# Interface mutations in a minibinder against a PPOX class oxidoreductase

A lysine near the start of a short helix marked the site on the target, a PPOX class F420-dependent oxidoreductase from Chloroflexota. It offered both a positive charge and an accessible backbone, with arginines nearby and a hydrophobic patch beyond.

Target sequence: MTLKQFEKQQYLNIETFRKNGQGVKTPVWFVQDGETLHVWTQAGSGKAKRIRNNSKVRVTPSTASGEPTGEWLDAQASTDESPASIKHVETLMKRKYKTMFYIFGMLGRLRGGAKYTDIKIKL

Starting minibinder, 63 residues: SKEEKKIAKLIELTTRLAEVPDLYVASLAKKAKGGDDETDGDIEDYAEKMILLILFIVETANQ

Predicted starting complex, target first:
């Protein structure tokens, strides 16, 4: 039980799994809310698709480039595209990442993608 | 020195960022050929990683 290793951290690396069992490691912003870690990402992203097919994930705190800075932990994840869940994670992200959150979202919209999802991670 | 450590970190981050465009371009090419159910979303993963790294590099450069 090590939610503590995510305290005061800016990034985590989340490993999600393809149907053949291959792990795909992606660095992400995250925000902790109680015992849940939240990630905000595009609903069509590979990590979101992989979680919808397989709720098993592994997570570790990391650098922006994805280099692990702690232990890899097994976890369960789910996506939630409901407007309420998206508004909740966006509120948390705005608080943690401030101006950078708005820039990240703007760049995503310029690429033609504006559909997002909450990813809820439970250790 | 502080300046030397900052420059070394920026070089490292830029090197890691430079690795992503090839993966992104390969994903675009695969999607243009009709895609693959298992990898169609990889494009968005790489794009988000590039944005995340760019923002961190800018933040580091302004320290």
């Amino acid at each position: 039980m090590t939610l503590k290793q995510f305290e005061k951290q800016q990034y985590l690396n989340i490993e999600t799994f393809r149907k053949n069992g291959q792990g795909v490691k992606t660095p992400v912003w995250f925000v902790q809310d109680g015992e849940t870690l939240h990630v905000w990402t595009q609903a069509g992203s590979g990590k979101a698709k992989r979680i919808r097919n397989n709720s098993k994930v592994r997570v570790t705190p990391s650098t922006a480039s994805g280099e692990p800075t702690g232990e890899w932990l097994d976890a369960q994840a789910s996506t939630d595209e409901s407007p309420a869940s998206i508004k909740h994670v966006e509120t948390l992200m705005k608080r943690k990442y401030k101006t950078m959150f708005y820039i990240f979202g703007m760049l995503g919209r310029l690429r033609g993608g504006a559909k997002y999802t909450d990813i809820k991670i439970k250790l | 020195s502080k300046e030397e450590k900052k420059i070394a970190k920026l070089i490292e981050l830029t090197t890691r960022l430079a690795e992503v465009p090839d993966l992104y371009v390969a994903s675009l090419a695969k999607k243009a050929k009709g895609g693959d159910d298992e990898t169609d979303g990889d494009i968005e993963d790489y794009a988000e990683k590039m944005i995340l790294l760019i923002l961190f590099i800018v933040e580091t450069a302004n320290q």

All structures and binding outcomes described here were computed, and none was measured.

The starting design bound mainly through its second helix. Binder D42, E44, D45 and E48 formed salt bridges among target R18, K47, R50 and R111, while binder I51, L52, L55 and F56 covered the patch around target Y11, W29 and F104. Each variant was made from, and compared with, the best design so far, termed the reference.

(1) L55→I altered a binder leucine that lay against target W29, M100, I103 and F104. The variant was predicted to be on par with the reference and was not retained. Isoleucine reached the same four residues, and binder E59 gained a contact with target M100. The patch apparently accepted a differently branched side chain of equal size.

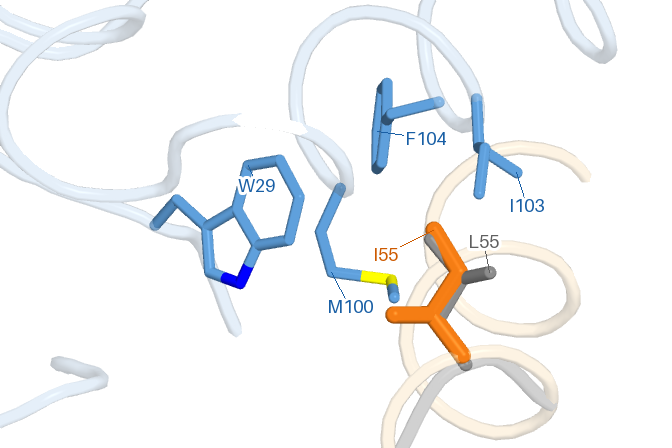
L55→I beside target W29, M100, I103 and F104, with the old side chain gray, the new one orange and target residues blue. Each close-up shows one of several predicted models, with close polar atoms joined by dashes; the text follows the consensus of the predictions, so the two can differ.

(2) D45→Y was combined with F56→V. Binder D45 had touched target T26 and G46, hydrogen-bonded to the backbone of G46 and K47, and formed salt bridges with K47 and R50; binder F56 had rested on target Y11 and A64. The binder bearing both mutations was modelled to engage the target far less tightly than the reference and was dropped. No reliable pose emerged. Loss of a carboxylate suited to backbone amides and positive charges was a plausible cause, although this variant did not separate the two mutations.

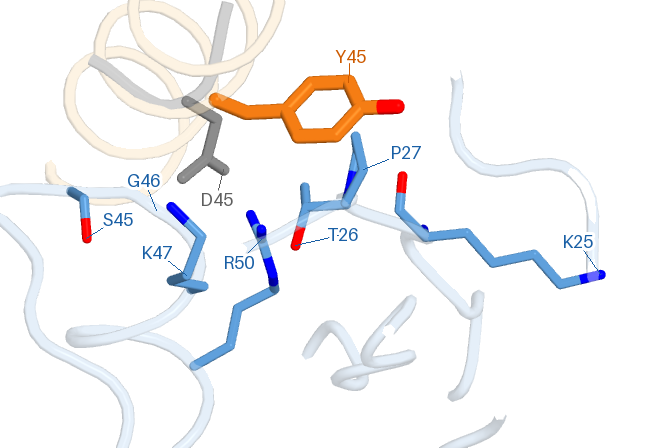
D45→Y laid onto the earlier design's pose, near target T26, G46, K47 and R50.

(3) E44→D and D45→L changed adjacent binder acids. E44 had contacted target S45 and paired with R111, while D45 held its network around target K47. According to the prediction, this variant bound far worse than the reference, which stayed in place. The binder could not be positioned with confidence. Leucine cannot accept hydrogen bonds through its side chain, and a shorter acid might have reached target R111 less easily, so either change could have contributed.

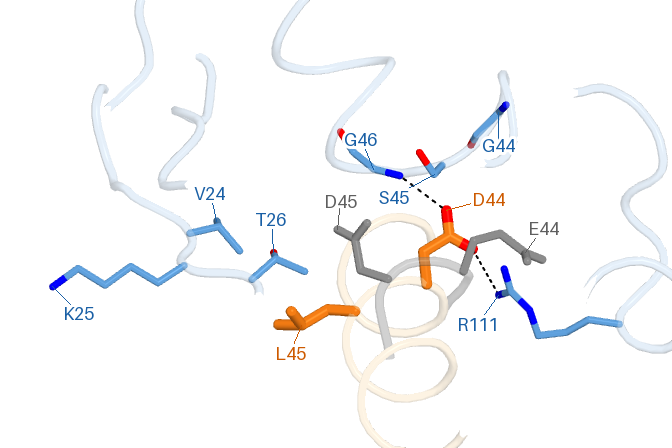
D45→L and E44→D with target T26, G44, S45, G46 and R111.

(4) D45→N replaced the acid facing target K47 and R50 with an amide, and L53→V shortened a binder residue touching target A64 and S65. The pair was expected to weaken binding greatly and was not kept. Its bound arrangement was too uncertain to interpret. Since asparagine preserves the approximate shape of aspartate, the result suggested a need for charge at position 45, though a cost from L53→V could not be excluded.

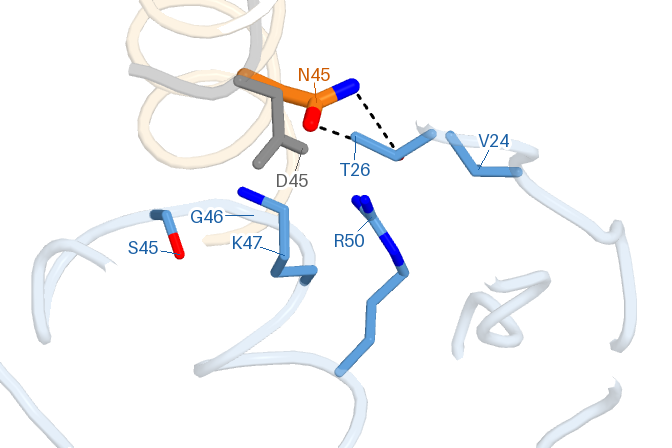
D45→N with target T26, G46, K47 and R50.

(5) L55→F introduced an aromatic ring where the binder leucine met target W29, M100, I103 and F104. The computed effect on binding was neutral, and the reference stood. Phenylalanine kept all four partners while neighboring contacts shifted: binder L52, for example, gained target F104 and lost A64. The patch seemed to accommodate extra bulk without rewarding it.

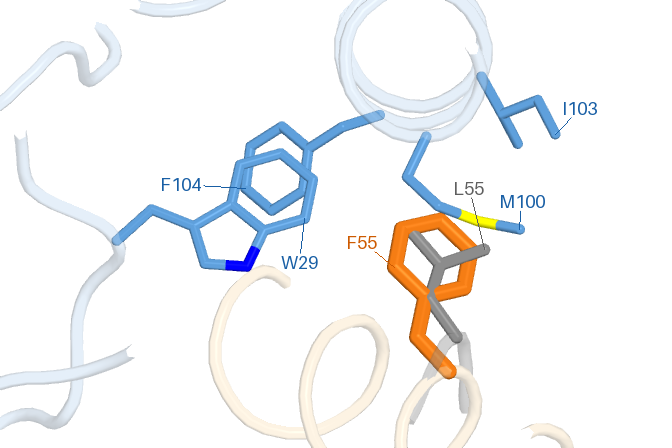
L55→F against target W29, M100, I103 and F104.

(6) L52→I changed a binder leucine nestled among target Y11, V28 and A64. The prediction placed it about level with the reference, so leucine remained. Isoleucine preserved those contacts and added target W29, which suggested that the two isomers filled this space comparably well.

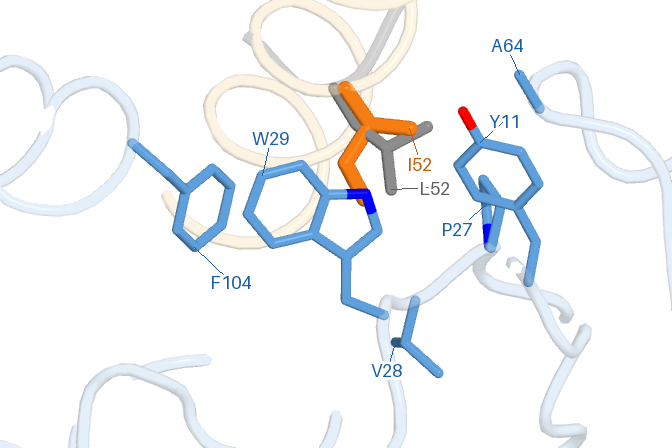
L52→I among target Y11, V28, W29 and A64.

(7) L52→Y placed a larger, partly polar residue at the same position by target Y11, V28 and A64. This binder was predicted to engage the target about as tightly as the reference and was not adopted. Tyrosine contacted target Y11, V28, W29 and F104 and hydrogen-bonded to the W29 backbone. Binder L53 lost target A64 and binder F56 lost target Y11, possibly offsetting the new bond.

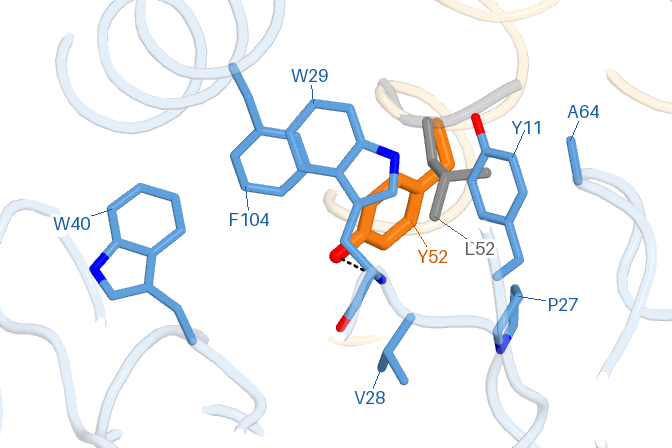
L52→Y among target Y11, V28, W29, A64 and F104.

(8) K9→H and K49→M replaced two binder lysines. K9, in the first helix, had no stable target contact, and K49 lay against target P27. According to the prediction, the variant bound better, and it became the reference. H9 made no stable contact either, whereas M49 covered target T26 as well as P27. Among other shifts, binder E38 gained a salt bridge with target R18, while target E67 lost its bridge to binder R16 and came close to the like-charged binder E12. Methionine plausibly suited the strand surface and removed a positive charge near a basic site, but its contribution was not isolated.

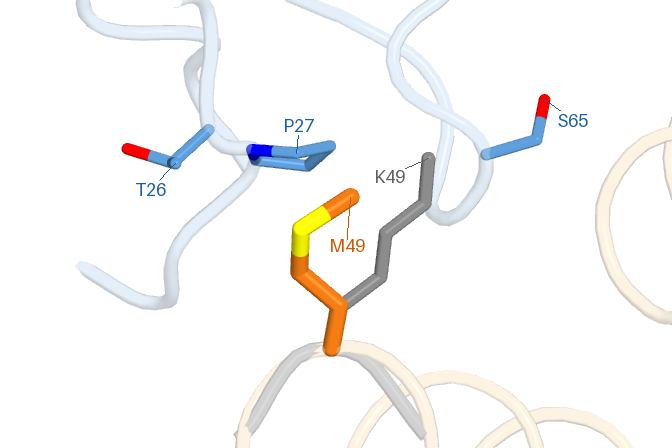
Binder K49→M beside target T26, P27 and S65.

(9) D37→E lengthened a binder acid that held target K49 through packing, a salt bridge and a backbone hydrogen bond. The mutation was expected to leave binding essentially unchanged and was not carried forward. Of those contacts only the backbone hydrogen bond survived, implying that this salt bridge contributed little.

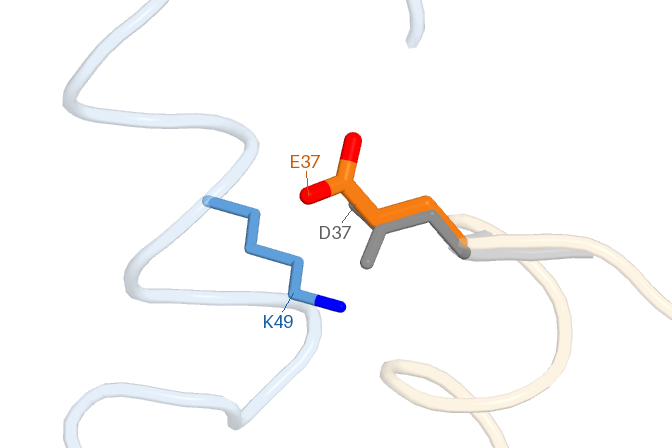
D37→E beside target K49.

(10) G41→N was paired with L55→M. Binder G41 had formed a backbone-to-backbone hydrogen bond with target G46, and L55 had occupied the patch around target W29. The computed effect was strongly unfavorable for binding, and the reference was kept. No dependable pose was obtained. Because position 55 had tolerated isoleucine and phenylalanine, the likelier explanation was that a side chain at position 41 obstructed the close backbone approach, although neither mutation was tested alone.

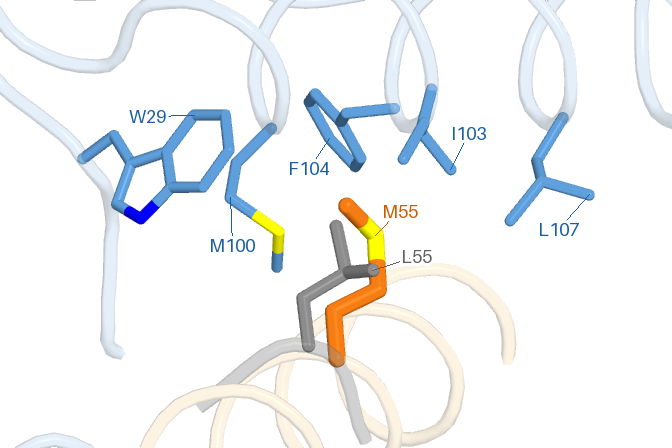
L55→M with target W29, M100, I103, F104 and L107.

(11) E12→D and E38→L altered two binder glutamates. E12 had touched and hydrogen-bonded to target S65, near E67, and E38 had formed a salt bridge with target R18. The variant was predicted to be a poorer binder than the reference and was set aside. Neither new residue maintained a target contact. Binder R16 also lost its hold on target S65, and binder D37 its backbone bond to target K49. The cost probably reflected these lost polar interactions, but could not be divided between the mutations.

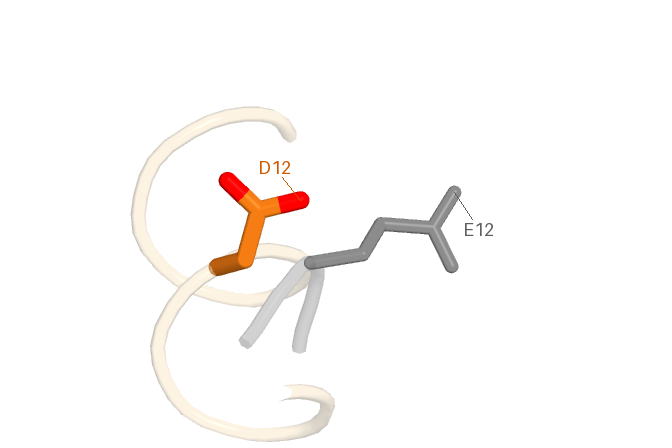
E12→D with the old binder laid onto the new pose and no target residue close enough to draw.

(12) P21→A replaced a proline in the binder's first helix that had no persistent target contact. The alanine-bearing binder was modelled to engage the target far more tightly and became the reference. A21 likewise made no lasting contact, and the only interface change was that binder E12 no longer sat close to target E67. The contacts did not explain so large a gain. Proline lacks the amide hydrogen used in helical bonding, so alanine may have stabilized the binder's fold.

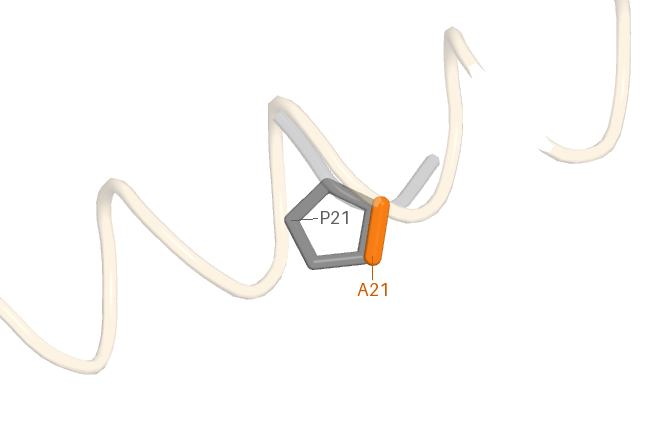
P21→A, with no target residue near enough to be shown.

(13) E44→H accompanied L52→A. In the reference, binder E44 touched target G44 and S45 and paired with R111, while binder L52 contacted target Y11, V28, W29 and F104. According to the prediction, the variant bound worse, and it was discarded. Histidine kept target G44 and S45 and hydrogen-bonded to Q42, but lost the salt bridge. Alanine only grazed target W29 and F104. Lost charge pairing, reduced hydrophobic burial or both could have been responsible.

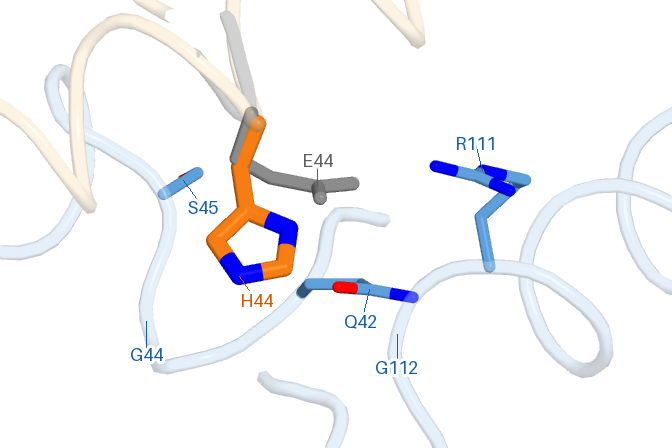
E44→H with target Q42, G44, S45 and R111.

(14) F56→A removed the binder ring that rested on target Y11 and A64. The mutation was expected to strengthen binding and was carried into the reference. Alanine scarcely reached either residue. Binder E12, however, gained hydrogen bonds to target T63 and S65, and binder L52 exchanged target W29 for A64. Removing the ring may have let the binder settle against this loop. The result also made D45→Y the more probable source of the loss in variant 2.

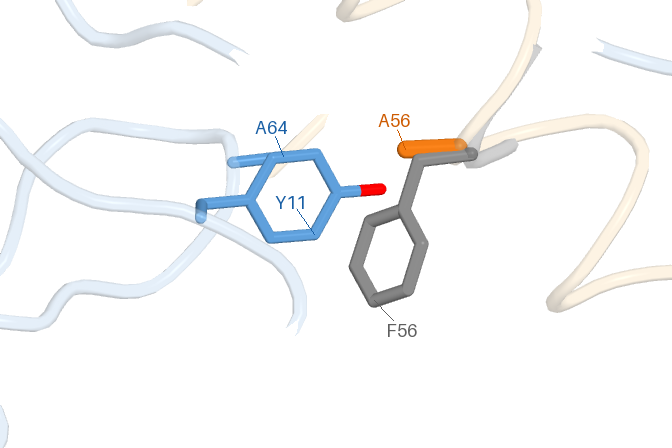
F56→A beside target Y11 and A64.

(15) E48→L replaced a binder glutamate that contacted target T41 and F104, hydrogen-bonded to T41 and the Q42 backbone, and paired with K47. The computed effect was neutral for binding, so glutamate stayed. Leucine lay against target Q42 and F104 without the polar bonds, and binder L13 gained target A64. Nonpolar contact, together with avoiding the cost of stripping water from a carboxylate, may have balanced the losses.

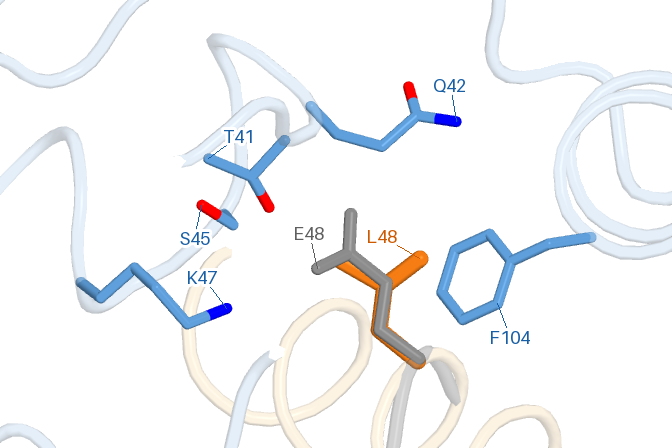
E48→L with target T41, Q42, K47 and F104.

(16) D45→Q was the sole mutation, at the binder aspartate that bonded to the backbone of target G46 and K47 and bridged K47 and R50. The variant was predicted to be a poorer binder than the reference and was not retained. Glutamine hydrogen-bonded to target T26, R50 and the K47 backbone, but lost both salt bridges and the G46 backbone bond. Binder M49 also lost target P27. A preference for a short, charged side chain was consistent with all four replacements at position 45.

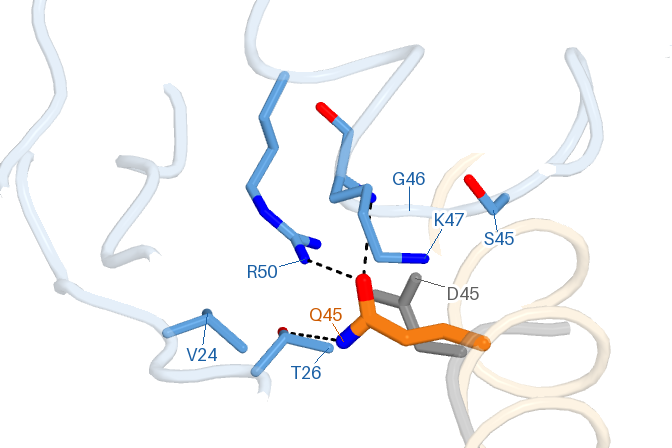
D45→Q with target T26, G46, K47 and R50.

The best design overall was variant 14, which carried K9→H, P21→A, K49→M and F56→A. It was predicted to bind far better than the starting design, with a confidently modelled interface.

Final sequence: SKEEKKIAHLIELTTRLAEVADLYVASLAKKAKGGDDETDGDIEDYAEMMILLILAIVETANQ

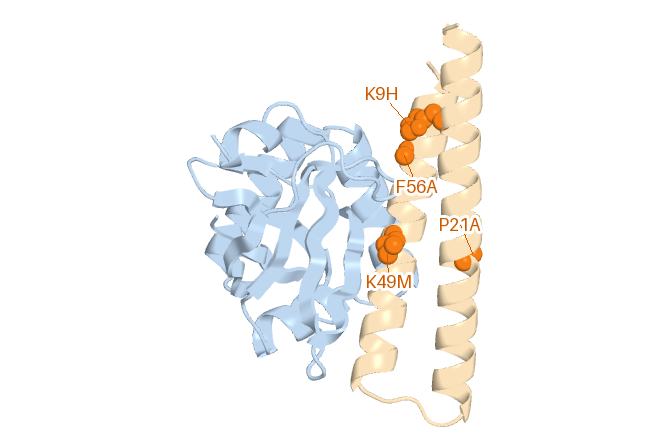
The final complex, with the target pale blue, the binder pale orange and side chains that differ from the start as orange spheres.

Taken together, the predictions favored a helix presenting acids to the target's basic region and nonpolar residues to the adjoining patch. The clearest preference was for aspartate at binder position 45, facing target G46, K47 and R50. Binder D42 paired with target R18 and R50 but was never varied. Support for binder G41, M49 and the glutamates at 12, 38 and 44 came only from paired mutations, while the salt bridges from positions 37 and 48 appeared dispensable.

On the binder's hydrophobic face, the predictions accepted leucine, isoleucine or tyrosine at 52 and leucine, isoleucine or phenylalanine at 55, and preferred alanine to phenylalanine at 56. They disfavored proline at 21 and an uncharged residue at 45 and, less certainly, a side chain at 41 or a very small one at 52.